Q: How does a small helical protein grip a site built largely from loops and strands, where greasy side chains lie among charges and exposed backbone? The target is a bacterial CENP-V/GFA domain-containing protein, and the binder is a 79-residue minibinder.

Target: MTLKGSCACGEVSYQITDPLKLVGNCHCSICRKTHGAAYVTWGIIAPGQFRWVTGEDAVVHRESSPGRTRCFCGKCGSPLASAHEGKVGEIVVGTLDDHPGSGPGEHIFVASKAPWHEITDNLPQHPEWPPGFTP

Starting binder: QYSDELITVRQAQYALVGYMQRIMFAPDIDDDKLKYYSKKQNELFDALSESGKKISKAEAAKLFEEKDIDADEVLKLIQ

Modelled complex:
Amino acid sequence: MTLKGSCACGEVSYQITDPLKLVGNCHCSICRKTHGAAYVTWGIIAPGQFRWVTGEDAVVHRESSPGRTRCFCGKCGSPLASAHEGKVGEIVVGTLDDHPGSGPGEHIFVASKAPWHEITDNLPQHPEWPPGFTP
Amino acid sequence: QYSDELITVRQAQYALVGYMQRIMFAPDIDDDKLKYYSKKQNELFDALSESGKKISKAEAAKLFEEKDIDADEVLKLIQ
């Protein structure tokens, strides 16, 4: 099963080969600022699931820490994905054009939650990473 | 040996994915190994989901070892 995603202007598109299994809402300050949002819904993928379909040469790769980059459309600025060691390992769920197969299962980095935002669902909340996940 | 201590299936899934991603993002992993570990991750993720909301460490370890995944390495991430 193939899920497709794209940037706001349509210049860049991608696909992934499997439905998402780990989806979460990240409240860290970098996610809030990079996306201009209260939080970002990320989906975790295996690196072999992902490929750019169109507009790859318009993708800008910005290193956010050693070995980790954020990928966004250079034409419209849409954040699309994050890569580890040059391989995409997370996608921005809001850029999917297909249903991801599952919604977010947790809120993470709620210690950095925007003070003006109130979480109103019953999903588990973790101050930082969920127990067991040490990327 | 692993205890009958219960953990959440979600904890086990996060530990599995965290462990597997360290392998899959290694700089010199080849495509065959990448496909192999990606398939194992998906199979184990789904197998864990079939256990409901909780699973014992012993049961989780059995699932990992059946797929040739080092249960010691995965379960230590939960601690």

A: It has to cover the nonpolar patches while finding partners for the polar groups it takes away from water. Every structure and effect on binding here is computed, not measured. Each mutant is compared with the template, the best design so far.

Q: Is binding gained or reduced with the binder mutations R10G, Q21M and D46A?

A: Greatly reduced, by prediction. In the template, R10 on helix 1 and D46 on helix 2 form salt bridges with target E106 and K21, respectively, while binder Q21 hydrogen-bonds to the backbone of target I45. The replacements cannot reproduce these polar links, but the mutant has no reliable placement, and the blame cannot be divided.

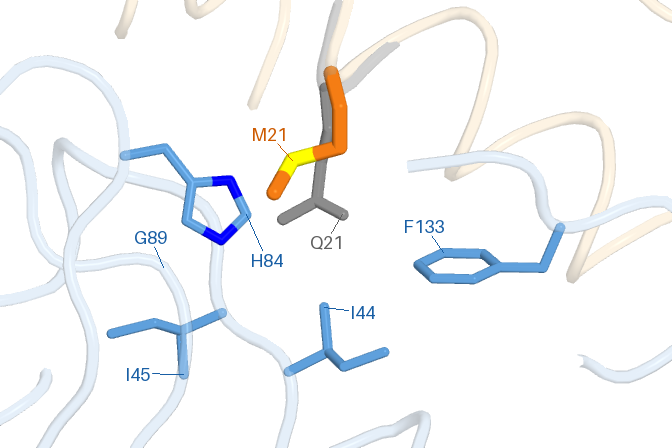
Q21M overlaid on the template's pose near target I44, I45 and H84, with the old side chain gray, the new one orange and target residues blue. Each close-up shows one of several predicted models, with close polar atoms joined by dashes; the discussion ignores those that don't recur across predictions.

Q: How does M24L alter the way the binder recognises the target?

A: Predicted recognition is essentially unchanged. On helix 1, methionine rests against target A46 and P47, whereas leucine keeps only P47. A shorter hydrophobic side chain seems adequate, though the template keeps M24.

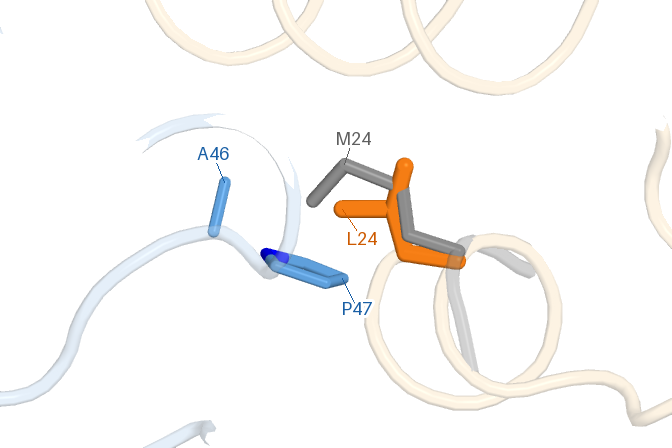
M24L beside target A46 and P47.

Q: Would Y14Q with L34F hurt how this binder sticks?

A: Yes, it's predicted to hurt badly. Y14 on helix 1 nestles among target L22, P130 and F133 and hydrogen-bonds to target E106, while L34 on helix 2 covers target P47 and G48. No convincing complex emerges for the mutant. Losing the tyrosine ring is a plausible cause, but so is crowding by the new phenylalanine.

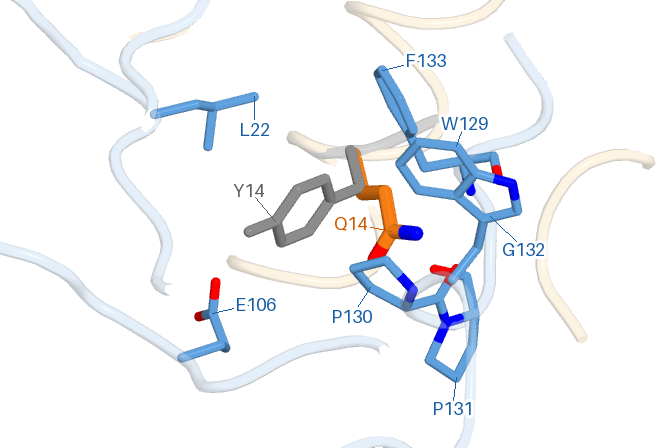
Y14Q overlaid on the template's pose, with target L22, E106, P130 and F133.

Q: Hypothetically, would R10D make binding worse or better?

A: Worse, in the model. Aspartate gives up the salt bridge to target E106 and finds no lasting partner, as might be expected of one acid near another. Binder D46 also loses its bridge to target K21, although binder N42 gains a hydrogen bond to that lysine.

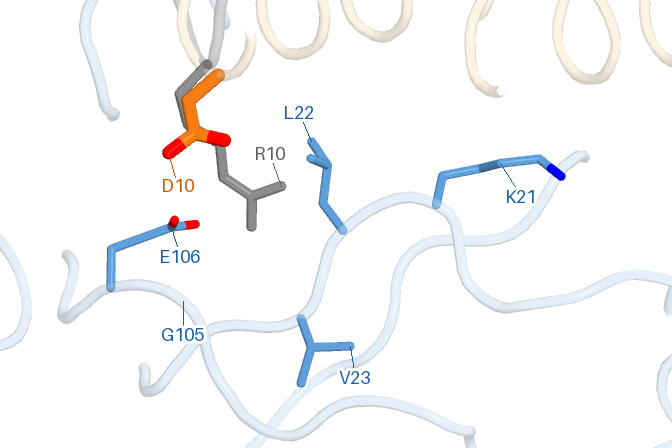
R10D near target K21, L22 and E106.

Q: Assume R10G is introduced alone. Is binding predicted to drop?

A: Yes, it's predicted to drop. The bridge to target E106 disappears again, as does the hydrogen bond from binder A26's backbone to target K87. Since glycine is uncharged, removing arginine appears costly even without repulsion.

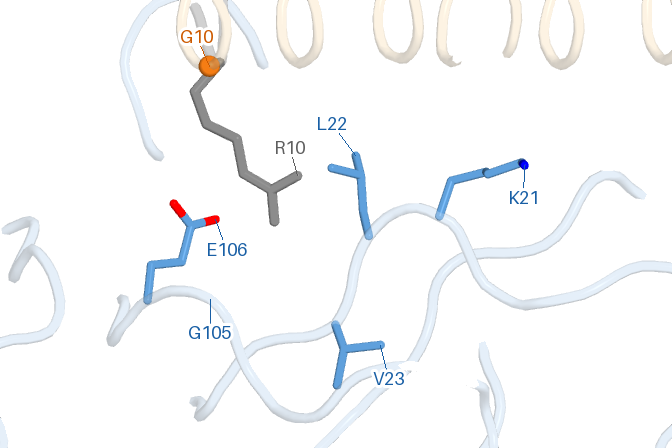
R10G near target L22, V23 and E106.

Q: Does G18L gain binding or reduce it?

A: It reduces predicted binding. G18 on helix 1 only grazes target F133. Leucine presses against that ring, but binder A15 loses contact with target G132, and binder A26 loses its bond to target K87. The added bulk may unseat the helix.

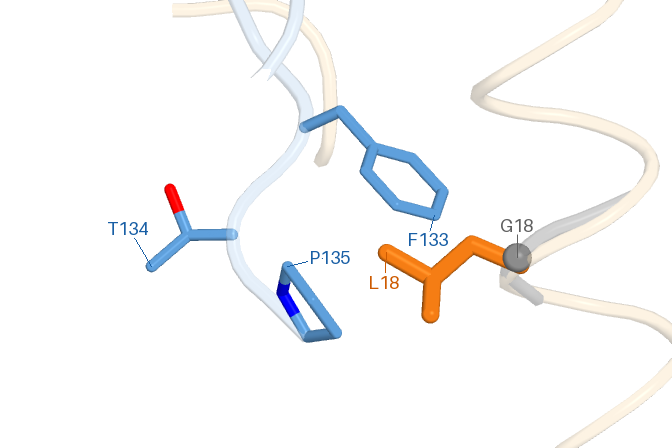
G18L beside target F133, T134 and P135.

Q: What do R10L, Y14I and G18Y together do to recognition?

A: Modelled recognition worsens sharply. These helix 1 mutations remove the arginine and tyrosine that engage target E106 and add a large ring where glycine skims target F133. Any of them could matter, and the mutant's position is too uncertain for its contacts to be read.

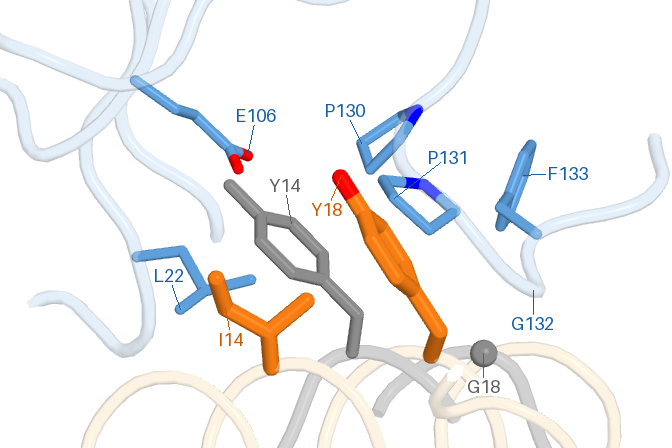
Y14I and G18Y with target L22, E106, P130 and F133.

Q: Would R22N with I29R weaken the binder's hold?

A: Yes, severely, the prediction says. R22 on helix 1 hydrogen-bonds to both the backbone and side chain of target T134, while I29, in a binder loop, just brushes target K87. Asparagine may be too short to replace arginine, but the mutant has no dependable bound arrangement, and neither mutation is tested alone.

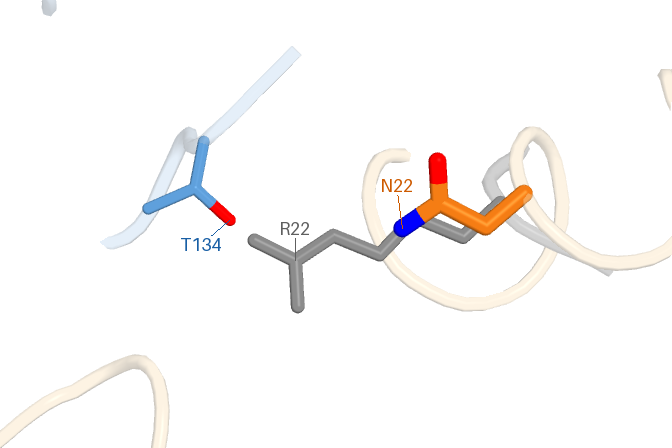
R22N beside target T134.

Q: Would G18S, Q21R and S38T make this a worse binder or a better one?

A: Better, as computed, and this mutant becomes the template. S18 touches target T134 and hydrogen-bonds to its backbone, which glycine has no hydroxyl to do. R21, also on helix 1, trades glutamine's bond to target I45 for a salt bridge with target E90, hydrogen bonds to target H84 and the G89 backbone, and packing against target I44 and F133. Arginine's long stem and charged tip seem suited to this mixed surface.

On helix 2, T38 settles against target A46, which serine hardly reaches. Binder Y14 also gains contact with target G132, and binder A15 bonds to that glycine backbone to backbone. No single mutation can claim the gain.

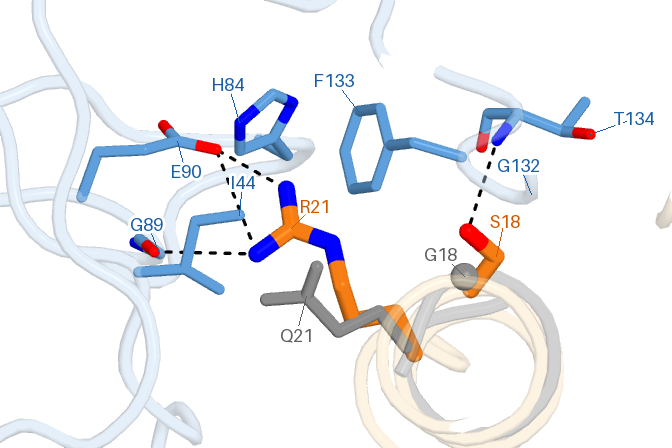
Q21R and G18S among target I44, H84, G89, E90, F133 and T134.

Q: Suppose M24L and L77F go into that template. Does predicted binding fall?

A: No, it's predicted to stay about level, so neither is kept. L24 again holds target P47 but lets go of A46. On helix 4, F77 leans on target T134, which leucine scarcely meets, and binder S18 adds a bond to the target G132 backbone. New contacts need not mean a better design.

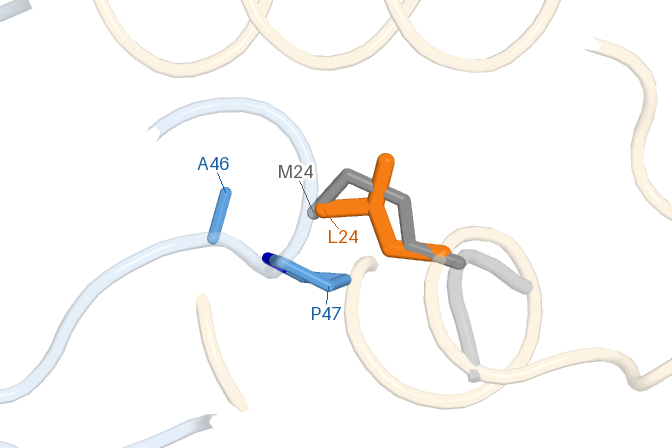
M24L next to target A46 and P47.

Q: Is binding gained or reduced with Y14L, S18V and A26D?

A: Reduced, according to the model. L14 retains target L22 and P130 but loses E106, G132 and F133. V18 contacts target F133 but has no hydroxyl for the target T134 backbone. In the binder's loop, D26 loses the backbone bond to target K87 and forms no salt bridge despite the opposite charges. Each mutation sacrifices a hydrogen bond, so all may contribute.

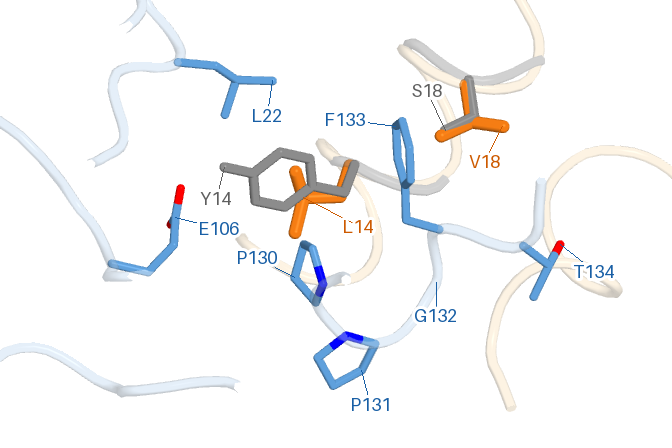
Y14L and S18V with target L22, E106, P130, F133 and T134.

Q: How does recognition change with R10D and S18Y?

A: It's predicted to become far worse. D10 loses arginine's contact with target L22 and its bridge to target E106. Y18 swaps the bond to target T134 for packing against target F133, while binder Q11, Y14 and A15 lose contacts with the target's P131–G132 stretch. This echoes G18L and suggests crowding, although R10D is already unfavorable alone.

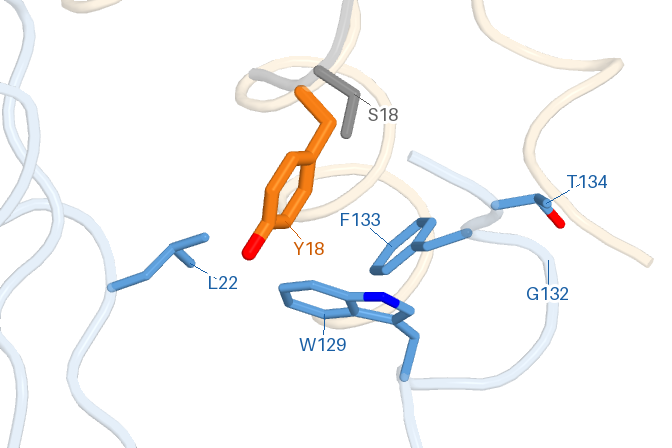
S18Y near target G132, F133 and T134.

Q: Would F45D hurt the binder's grip?

A: Yes, it's expected to hurt. F45 on helix 2 lies against target K21 and L22. Aspartate gains a salt bridge to that lysine but abandons the leucine. Other contacts shift both ways, with binder R21 losing its bond to target G89 and binder T38 leaving target A46. Nonpolar cover seems more valuable here than another charge pair.

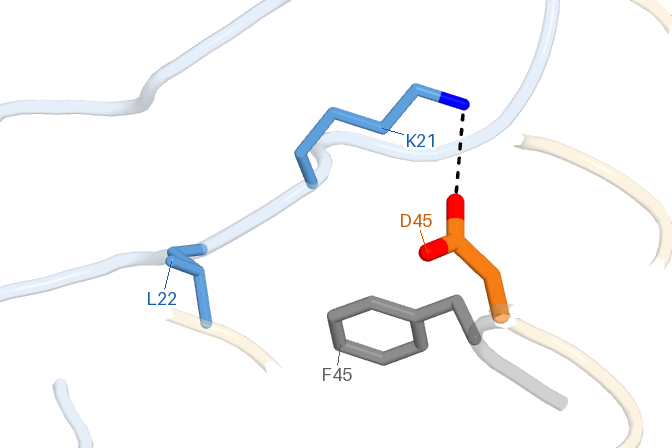
F45D beside target K21 and L22.

Q: Hypothetically, is the binder worse or better with M20L and L77F?

A: Better, by prediction, and both join the template. Binder position 20, on helix 1, has no persistent target contact before or after, while F77 again rests on target T134. Binder Y14 gains target I44, binder V17 gains target F133, and binder S18 bonds to the target G132 backbone, though S18 and binder N42 shed some packing. Since L77F gives no gain alongside M24L, L20 may help by adjusting the binder's own packing, but the contacts don't settle this.

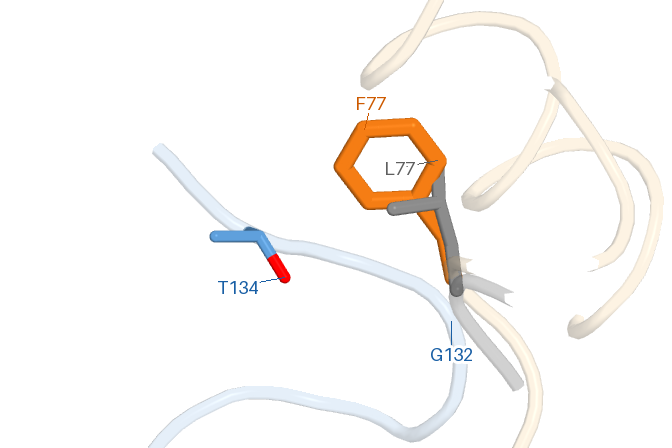
L77F near target G132 and T134.

Q: Assume M24D and L34E are introduced. Is a drop in binding expected?

A: Yes, a drop is predicted. D24 keeps target P47 but loses A46. E34 still touches target P47 and G48 and adds a salt bridge to target K87, but that lysine loses its bond to binder A26. Leucine at binder position 24 gives up the same alanine contact harmlessly, so the likelier cost is placing charges against a nonpolar patch.

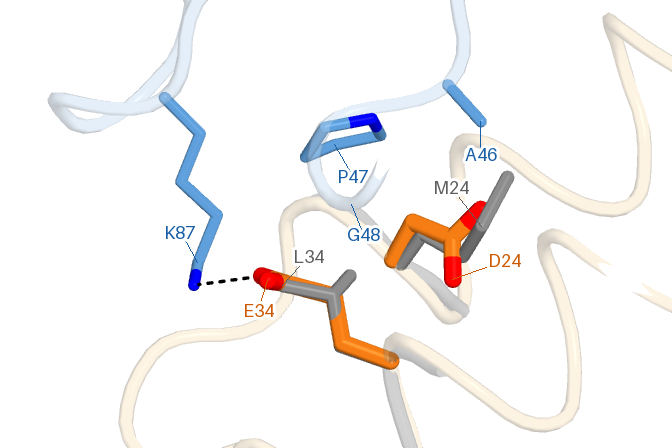
M24D and L34E with target A46, P47, G48 and K87.

Q: Do Y14F, R22W and F77Y gain binding or reduce it?

A: They reduce computed binding. F14 preserves most of tyrosine's packing but loses target I44 and the hydrogen bond to target E106. W22 makes no steady contact, whereas arginine bonds to the backbones of target T134 and P135. Y77 sits on target T134 as before. The missing hydrogen bonds are the natural suspects, though their effects aren't separated.

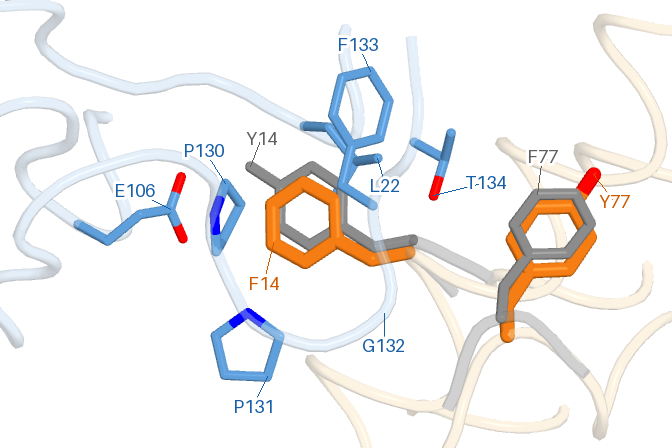
Y14F and F77Y with target L22, E106, F133 and T134.

Q: How does F45L affect recognition of the target?

A: Predicted recognition improves, and L45 enters the template. Unlike aspartate, leucine keeps the packing on both target K21 and L22. Binder R10 gains a hydrogen bond to the backbone of target K21, and binder T38 to that of target G48. Some contacts go, including binder F25's with target V88 and binder N42's hydrogen bond to target D18. A smaller hydrophobic side chain may let the helices settle more favorably.

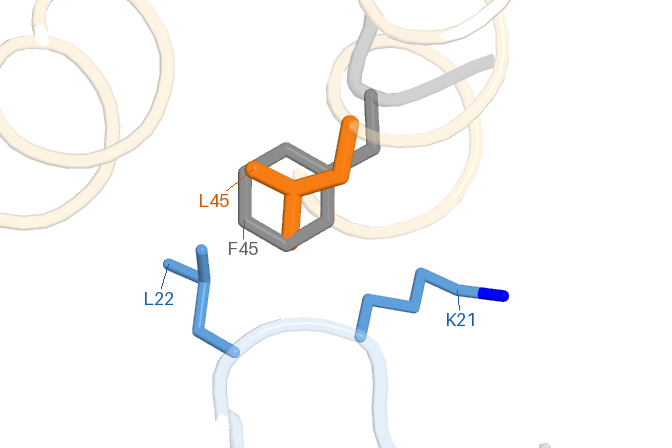
F45L beside target K21 and L22.

Q: Which design comes out best overall?

A: That last mutant, carrying G18S, M20L, Q21R, S38T, F45L and L77F. It is predicted to bind far better than the start, with a confidently modelled interface.

Final binder: QYSDELITVRQAQYALVSYLRRIMFAPDIDDDKLKYYTKKQNELLDALSESGKKISKAEAAKLFEEKDIDADEVLKFIQ

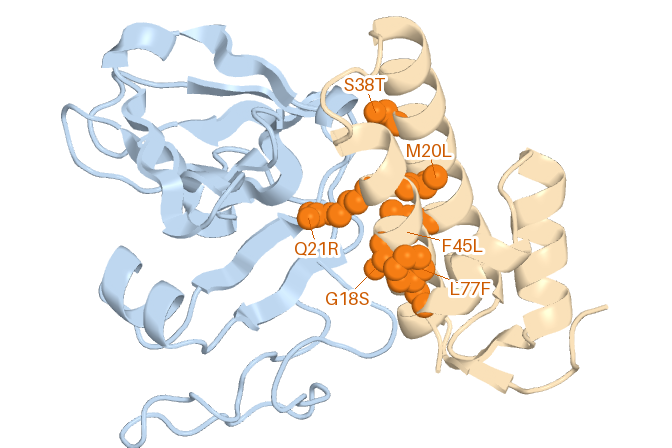
The whole final complex, with the target pale blue, the binder pale orange and side chains that differ from the start as orange spheres.

Q: What does this target want from a binder?

A: The predictions favor an interface carried mainly by helix 1. Binder R10 pairs with target E106, and binder Y14 offers that acid a hydroxyl while its ring lies among target L22, P130 and F133. A small polar side chain at binder position 18 and arginine at 22 bond to the backbone of the target's tail, and arginine at 21 reaches target E90. Support for Y14, S18, R21 and R22 comes from combined mutations, so it is less direct than for R10.

Around these, the predictions favor nonpolar cover: binder M24, F25 and L34 over target P47, binder F77 on target T134, and leucine at binder position 45 against target K21 and L22. They disfavor removing R10, adding bulk at binder position 18, and putting acids in place of the hydrophobic residues at 45, or at 24 and 34 together, even when a new salt bridge forms.